# Reading a nanobody interface through its mutations

The target is a bacterial ferritin-like diiron domain-containing protein.

Target sequence: MDNTKVLACLNNILKLELAGVVRYTHYALMVQGPYRLSVVSWLREQAKESLTHAEAVGEHITSLGEHPTLKIGELLETHKHSTEDILNECLDHERSAIEAYYKLLKNIEGESIMLEEFSRTMIATEEMHEAELKKMLKDNF

Starting nanobody, numbered sequentially rather than by an antibody scheme: QLQLVESGGGLVQAGGSMRLSCAASRNIVRYYVGWHRQAPGKQRELVAKIFFDDTDYADSVKGRFTISRDNTKNTVYLQMNSLKVEDTAVYYCAAWSYSEDKTYWGQGTQVTVSS

The predicted pose of the binder on its target:
């Protein structure tokens, strides 16, 4: 296992998950309109889940004997505040997370059963989030 | 599938500037997107790449070239400043996704830097 490449993957995921905490918290404050209560509830749950994922990723980094990054990924200040715009920004974020976990998986496949199971679990979780967002975006507002 | 179309190439004087654009046929957020170049008689080489907030550059272009993207336009840019004759090449846009394990290539755009 190339620990340098694995560490780079884990730190990129950590940056994305920490950005998710801030971004989903912000989006929940901005949502307006007839679906506000359910959308806010979902967004706040995603912020909490993103923090849990950041902690799990950070534990893998420290298990390798390394310092987790203090950097936070891109927060994206678009000034677009419609529910549809917010949900599309969330969808983009979830897709970036899926890709980052796939990169990790491809770098540790056949070398670490623990990290394989972790990566596959996270991919499945994030793909479910992507699917939920797609369903929400197909609804008329 | 994903189609990439480069534009913005042409003839420029040494020391000048040029911006290349890579327009994608659909959303590119999940892709690593990069610019490669191939000078006559040389192998194709990565020049710059971007994913999310991560950028990376070949040593030969650091400080002169900047990669950026606009996800609302599905477009990636390469700003090339302080151009040198050795930057003359065909520049290709490429998009890579680990989840698809596939690389998509554009047709290329010629950049010629004259002294």
């Amino acid at each position: 296992m190339d620990n340098t490449k694995v560490l780079a993957c884990l730190n990129n995921i950590l940056k994305l998950e920490l950005a998710g905490v801030v971004r989903y918290t912000h989006y929940a404050l901005m949502v307006q309109g007839p679906y506000r209560l359910s959308v806010v509830s979902w967004l706040r749950e995603q912020a909490k889940e993103s923090l849990t994922h950041a902690e799990a990723v950070g534990e893998h980094i420290t298990s390798l004997g390394e310092h987790p990054t203090l950097k936070i990924g891109e927060l994206l200040e678009t000034h677009k505040h419609s529910t549809e715009d917010i949900l599309n920004e969330c969808l983009d974020h979830e897709r970036s997370a899926i890709e980052a976990y796939y990169k990790l998986l491809k770098n540790i496949e056949g070398e670490s059963i623990m990290l394989e199971e972790f990566s596959r679990t996270m991919i499945a979780t994030e793909e479910m989030h992507e699917a939920e967002l797609k369903k929400m975006l197909k609804d008329n507002f | 599938q994903l189609q990439l179309v480069e534009s913005g190439g042409g003839l420029v004087q040494a020391g000048g500037s040029m911006r290349l654009s890579c327009a994608a046929s659909r959303n590119i957020v999940r892709y690593y997107v990069g610019w490669h170049r191939q000078a006559p008689g040389k192998q194709r080489e990565l020049v710059a790449k971007i994913f999310f907030d991560d950028t990376d550059y070949a040593d030969s272009v650091k400080g002169r070239f900047t990669i950026s993207r606009d996800n609302t336009k599905n477009t990636v840019y390469l700003q090339m400043n302080s151009l040198k004759v050795e930057d003359t090449a065909v520049y290709y846009c490429a998009a890579w996704s680990y989840s698809e394990d596939k690389t998509y290539w554009g047709q290329g755009t010629q950049v010629t830097v004259s002294s």

Every structure here, and every gain, loss or unchanged result, is a computational estimate rather than a measurement.

## Aromatic and polar contacts in the binding loops

The first variant combines F52L in CDR2 with S97Y in CDR3, and it ranks far lower than the start. The binder's F52 originally rests against target L16 and E74, while its S97 only grazes target E99. The variant has no reliably modelled pose, so the cause could be the lost ring at 52, the added ring at 97, or both.

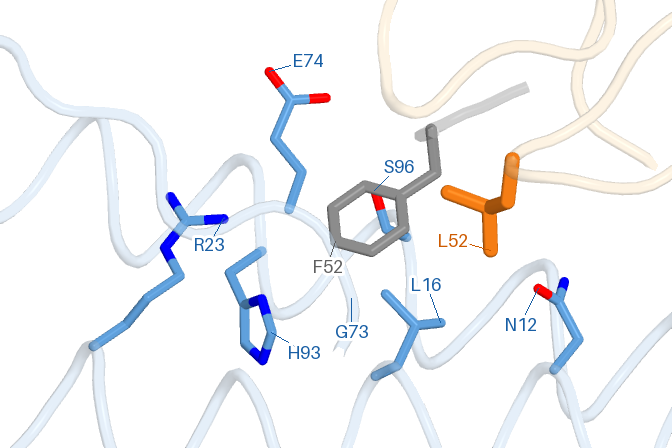
F52L near target L16 and E74, with the old side chain in gray, the new one in orange and target residues in blue. In every panel, a dashed line is a polar contact in that particular model; only those that persist from model to model count as bonds in the text.

V29I in CDR1 with D54I in CDR2 gives a much poorer predicted binder. In the starting nanobody, V29 lies against target D92 and D54 hydrogen-bonds to target N12. Isoleucine adds bulk at the first site and cannot make that bond at the second, though the new arrangement is uncertain.

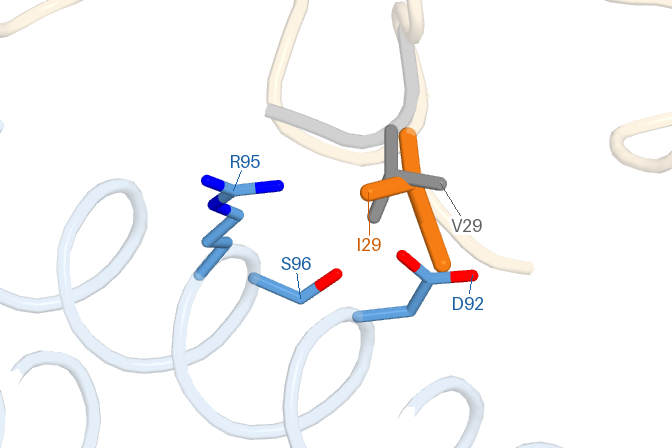
V29I overlaid on the earlier pose, beside target D92, R95 and S96.

With F52Y and Y98R, the nanobody is predicted to bind much more weakly. Its Y98, in CDR3, normally nestles among target E99, Y102, K103 and K106. Arginine there could be repelled by the lysines, while tyrosine at 52 brings a hydroxyl toward the nonpolar target L16. No dependable pose emerges to separate these ideas.

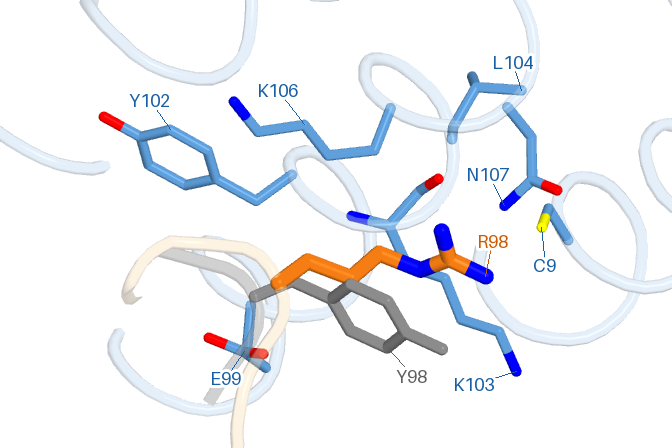
Y98R placed on the earlier pose, among target E99, Y102, K103 and K106.

D54L on its own is computed to be strongly unfavorable. Leucine resembles aspartate in shape but has no charge and cannot keep the hydrogen bond to target N12. The binder no longer settles convincingly on the target, which suggests that the carboxylate at 54 matters.

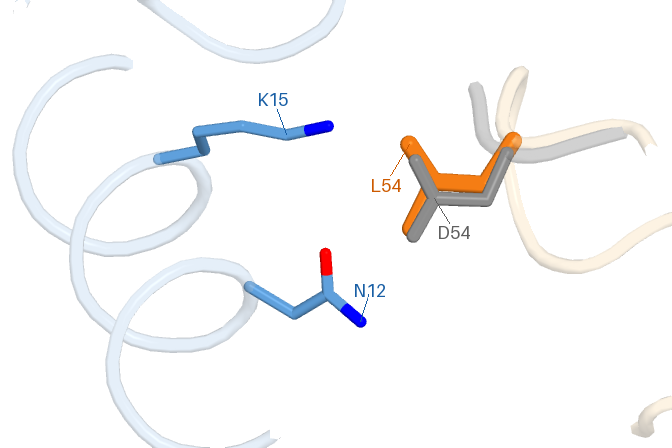
D54L superimposed on the earlier pose, near target N12 and K15.

The single mutation S97H ranks lower than the start. Serine makes only light contact with target E99, and the histidine variant cannot be placed with confidence. A residue that touches little may still need to be small for its loop to fit.

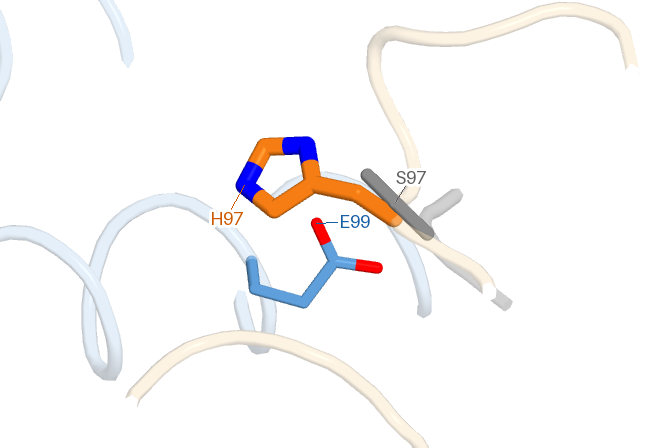
S97H laid over the earlier pose, next to target E99.

Pairing D54S with S99A is expected to reduce affinity sharply. The binder's S99 hydrogen-bonds to target E99 through both backbone and side chain, and alanine lacks the hydroxyl. Serine at 54 stays polar but is uncharged and may not reach target N12. Either loss could explain the poorly defined complex.

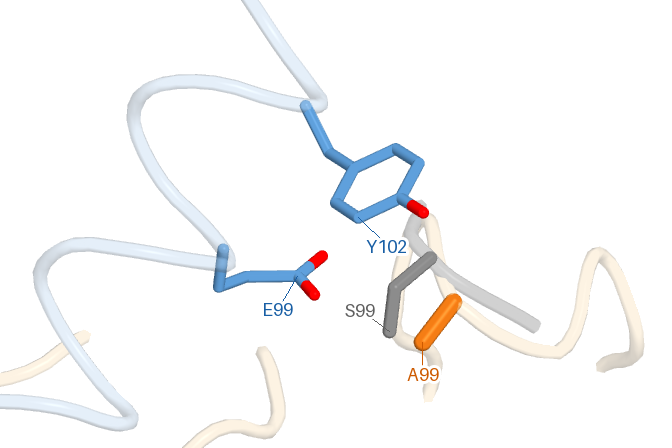
S99A on the earlier pose, with target E99 and Y102.

N27Q with S97K is a poorer predicted binder than the start. Glutamine lengthens the CDR1 side chain that hydrogen-bonds to target D92. Lysine might seem a natural partner for target E99, but no trustworthy pose supports that pairing, and opposite charges help only when geometry lets them meet.

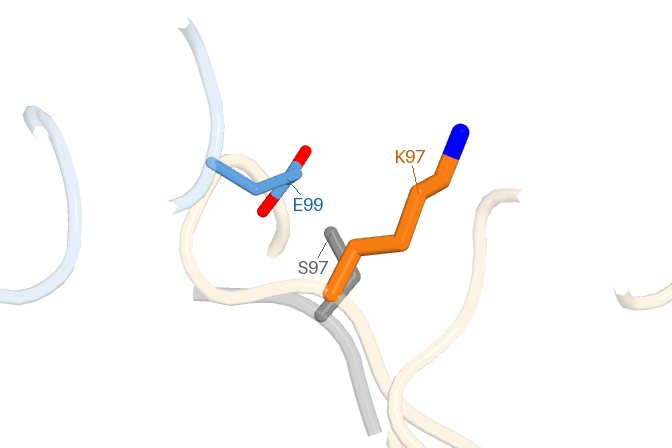
S97K beside target E99.

The CDR1 pair V29K and R30E ranks far lower, leaving the start as the running best. The binder's R30 sits near the like-charged target R95, and its V29 touches target D92, so both mutations look complementary on paper. Yet the binding mode becomes uncertain, perhaps because the loop depends on compact valine or because glutamate is unwelcome near the target's acidic residues.

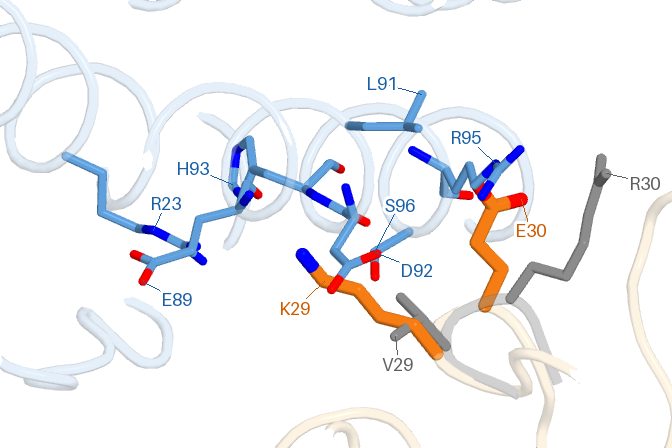
V29K and R30E overlaid on the earlier pose, facing target D92, R95 and S96.

## CDR2 and the surface around target E99 and K103

F52L alone is predicted to bind more tightly and becomes the running best. Where phenylalanine leans on target L16 and E74, leucine lightly brushes target N12, L16, S96 and A100. Other binder residues shift too: Y32 and F51 now touch target K103, and D54 forms a salt bridge with it. The smaller side chain may let the nanobody seat better. This result also points to S97Y as the liability in the first variant.

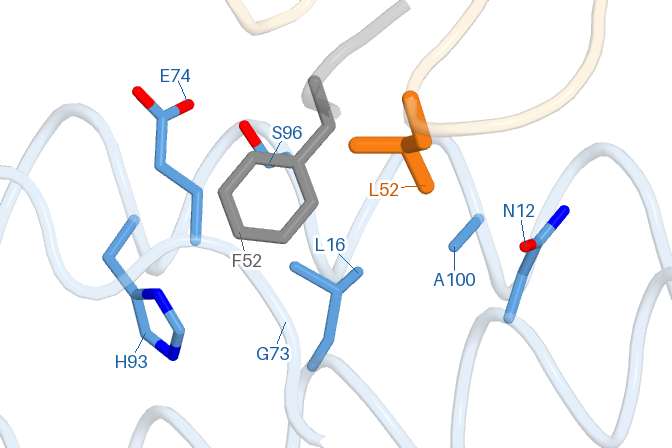
F52L among target N12, L16, E74, S96 and A100.

Adding F51W and D54N to that design is computed to be highly unfavorable. The binder's F51 fits against target E99, A100 and K103, where tryptophan may be too large. Asparagine at 54 could still hydrogen-bond to target N12 but cannot keep the salt bridge to K103. Both explanations remain inferences, since the variant has no clear pose.

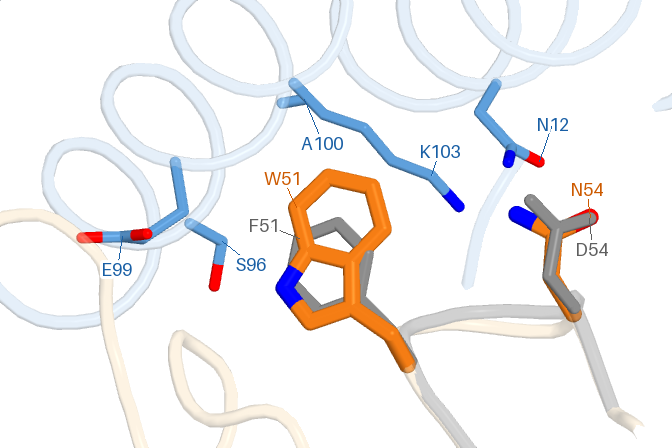
F51W and D54N set on the earlier pose, near target N12, E99, A100 and K103.

Y32F in CDR1 with D101G in CDR3 ranks higher, and both mutations are carried forward. The ring at 32 contacts target K103 with or without its hydroxyl, and position 101 has no lasting target contact before or after. Elsewhere, the binder's R30 gains a salt bridge to target E99. The benefit may be indirect, as contacts at the mutated sites do not explain it.

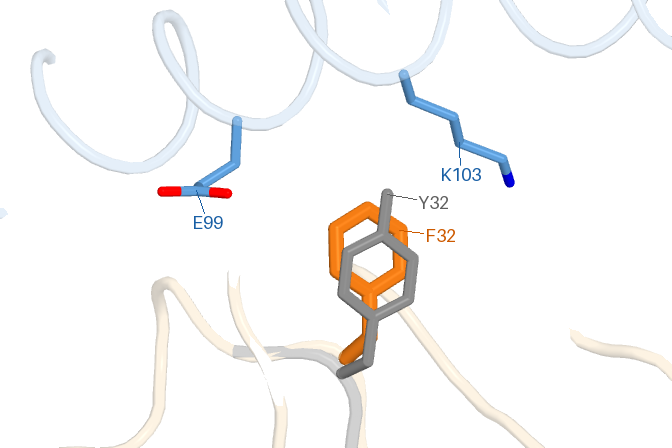
Y32F beside target E99 and K103.

V29T together with S99D makes a much poorer predicted binder than the running best. Aspartate puts a negative charge where serine hydrogen-bonds to target E99, so repulsion is plausible. Threonine also adds polarity where valine skims target D92 and S96. The resulting complex is too uncertain to show which matters more.

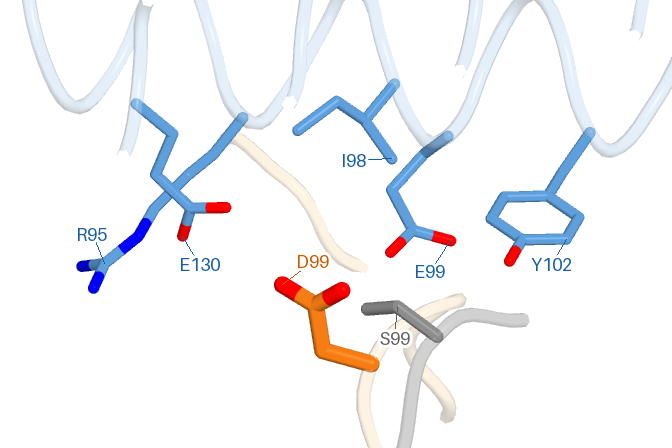
S99D superimposed on the earlier pose, near target R95, E99 and Y102.

## CDR1 and the helix from target D92 to A100

N27R with R30Y is expected to enhance affinity, and this variant takes over as the running best. At 27, a hydrogen bond to target D92 gives way to a salt bridge with added packing. At 30, tyrosine gives up the salt bridge to target E99, but it lies against target R95 and S96 without arginine's like-charge conflict. Both changes make chemical sense, and their shares of the gain are unknown.

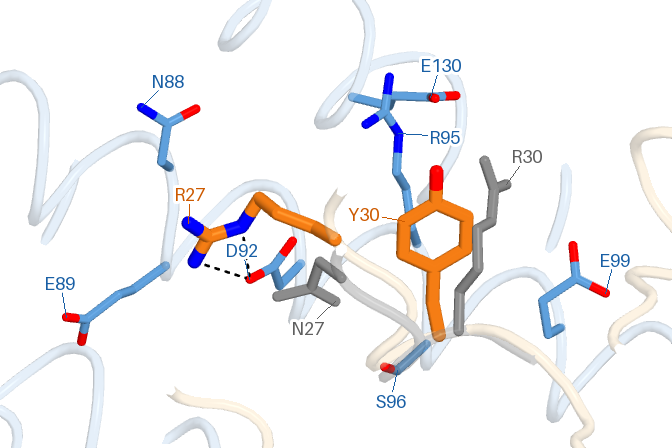
N27R and R30Y along target D92, R95, S96 and E99.

R27H ranks about the same, so arginine stays. Histidine still rests against target D92 and replaces the salt bridge with a hydrogen bond. In this setting, a polar contact backed by packing appears to serve about as well as a charge pair.

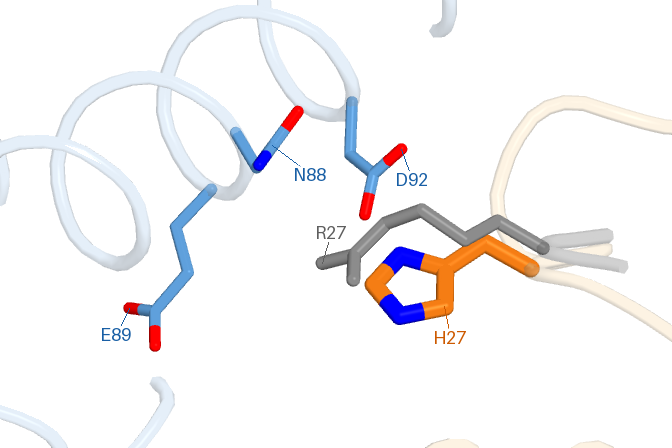
R27H near target N88, E89 and D92.

A variant carrying V29Q and Y30E is predicted to bind far more weakly. It gives up the valine against target D92 and the ring against target R95 and S96, and no convincing pose results. As with V29K and R30E, a long polar residue at 29 plus glutamate at 30 seems a poor match for this helix.

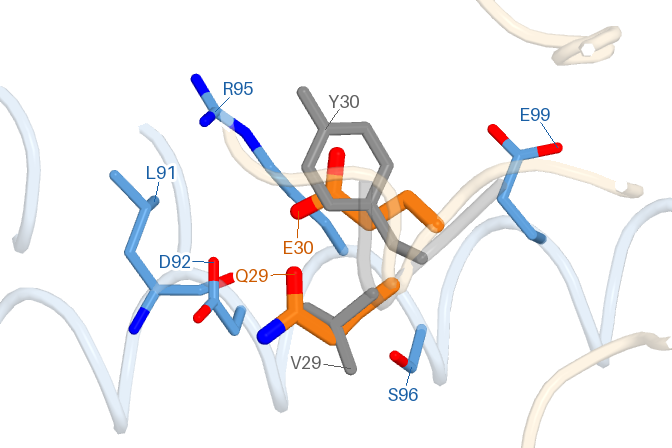
V29Q and Y30E laid over the earlier pose, by target D92, R95 and S96.

Y30V with F51Y ranks far below the running best. Valine touches target D92 and R95, while Y51 keeps contact with target A100, loses it with E99 and hydrogen-bonds to the backbone of S96. In CDR3, S97 trades packing for a hydrogen bond to target E99, and S99 gains contact with target Y102. However, the binder's D54 loses its salt bridge to target K103. The new contacts apparently fail to repay the lost charge pair and aromatic packing.

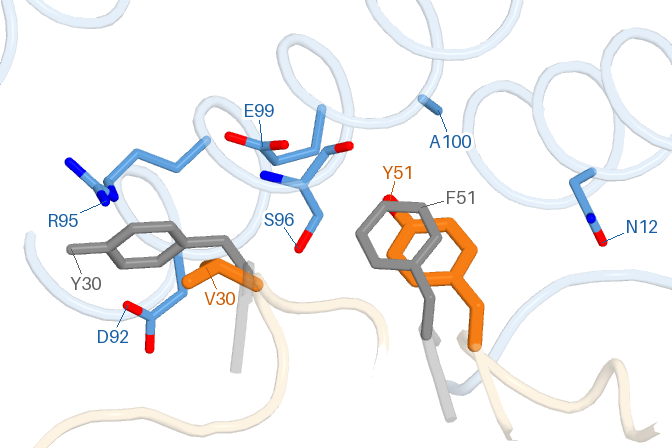
Y30V and F51Y with target D92, R95, S96, E99 and A100.

## The whole interface

The best design overall carries N27R, R30Y, Y32F, F52L and D101G, and it is a far better predicted binder than the start, with a confidently modelled interface.

Final sequence: QLQLVESGGGLVQAGGSMRLSCAASRRIVYYFVGWHRQAPGKQRELVAKIFLDDTDYADSVKGRFTISRDNTKNTVYLQMNSLKVEDTAVYYCAAWSYSEGKTYWGQGTQVTVSS

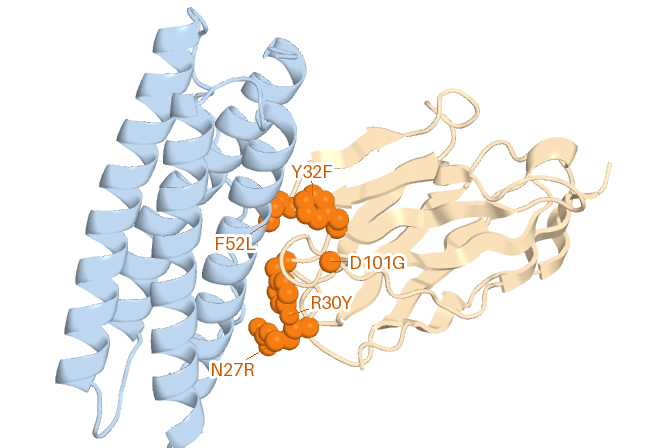
The final complex, with the target in pale blue, the binder in pale orange and side chains that differ from the start as orange spheres.

The predictions favor a binder that follows the target helix from D92 to K106, meeting its charged groups with polar partners and covering its long side chains with rings. In CDR1, that means arginine or histidine at 27 and compact valine at 29 against target D92, tyrosine at 30 over target R95 and S96, and phenylalanine at 32 over target E99 and K103. In CDR3, Y98 covers target Y102, K103 and K106, while its backbone and S99 hydrogen-bond to target E99.

In CDR2, the favored pattern is phenylalanine at 51 on target E99 and A100, leucine rather than phenylalanine at 52 against target L16, and aspartates at 53 and 54 paired with target K15 and K103. Position 53 is never varied, so its role rests on the modelled contact alone.

The clearest things to avoid are a hydrophobic replacement for D54 and a bulky residue at 97. Every variant that removes the charge at 54 or enlarges 97 ranks lower. The predictions also disfavor replacing V29, Y98 or S99, enlarging F51, and putting glutamate at 30, although that evidence comes only from paired mutations.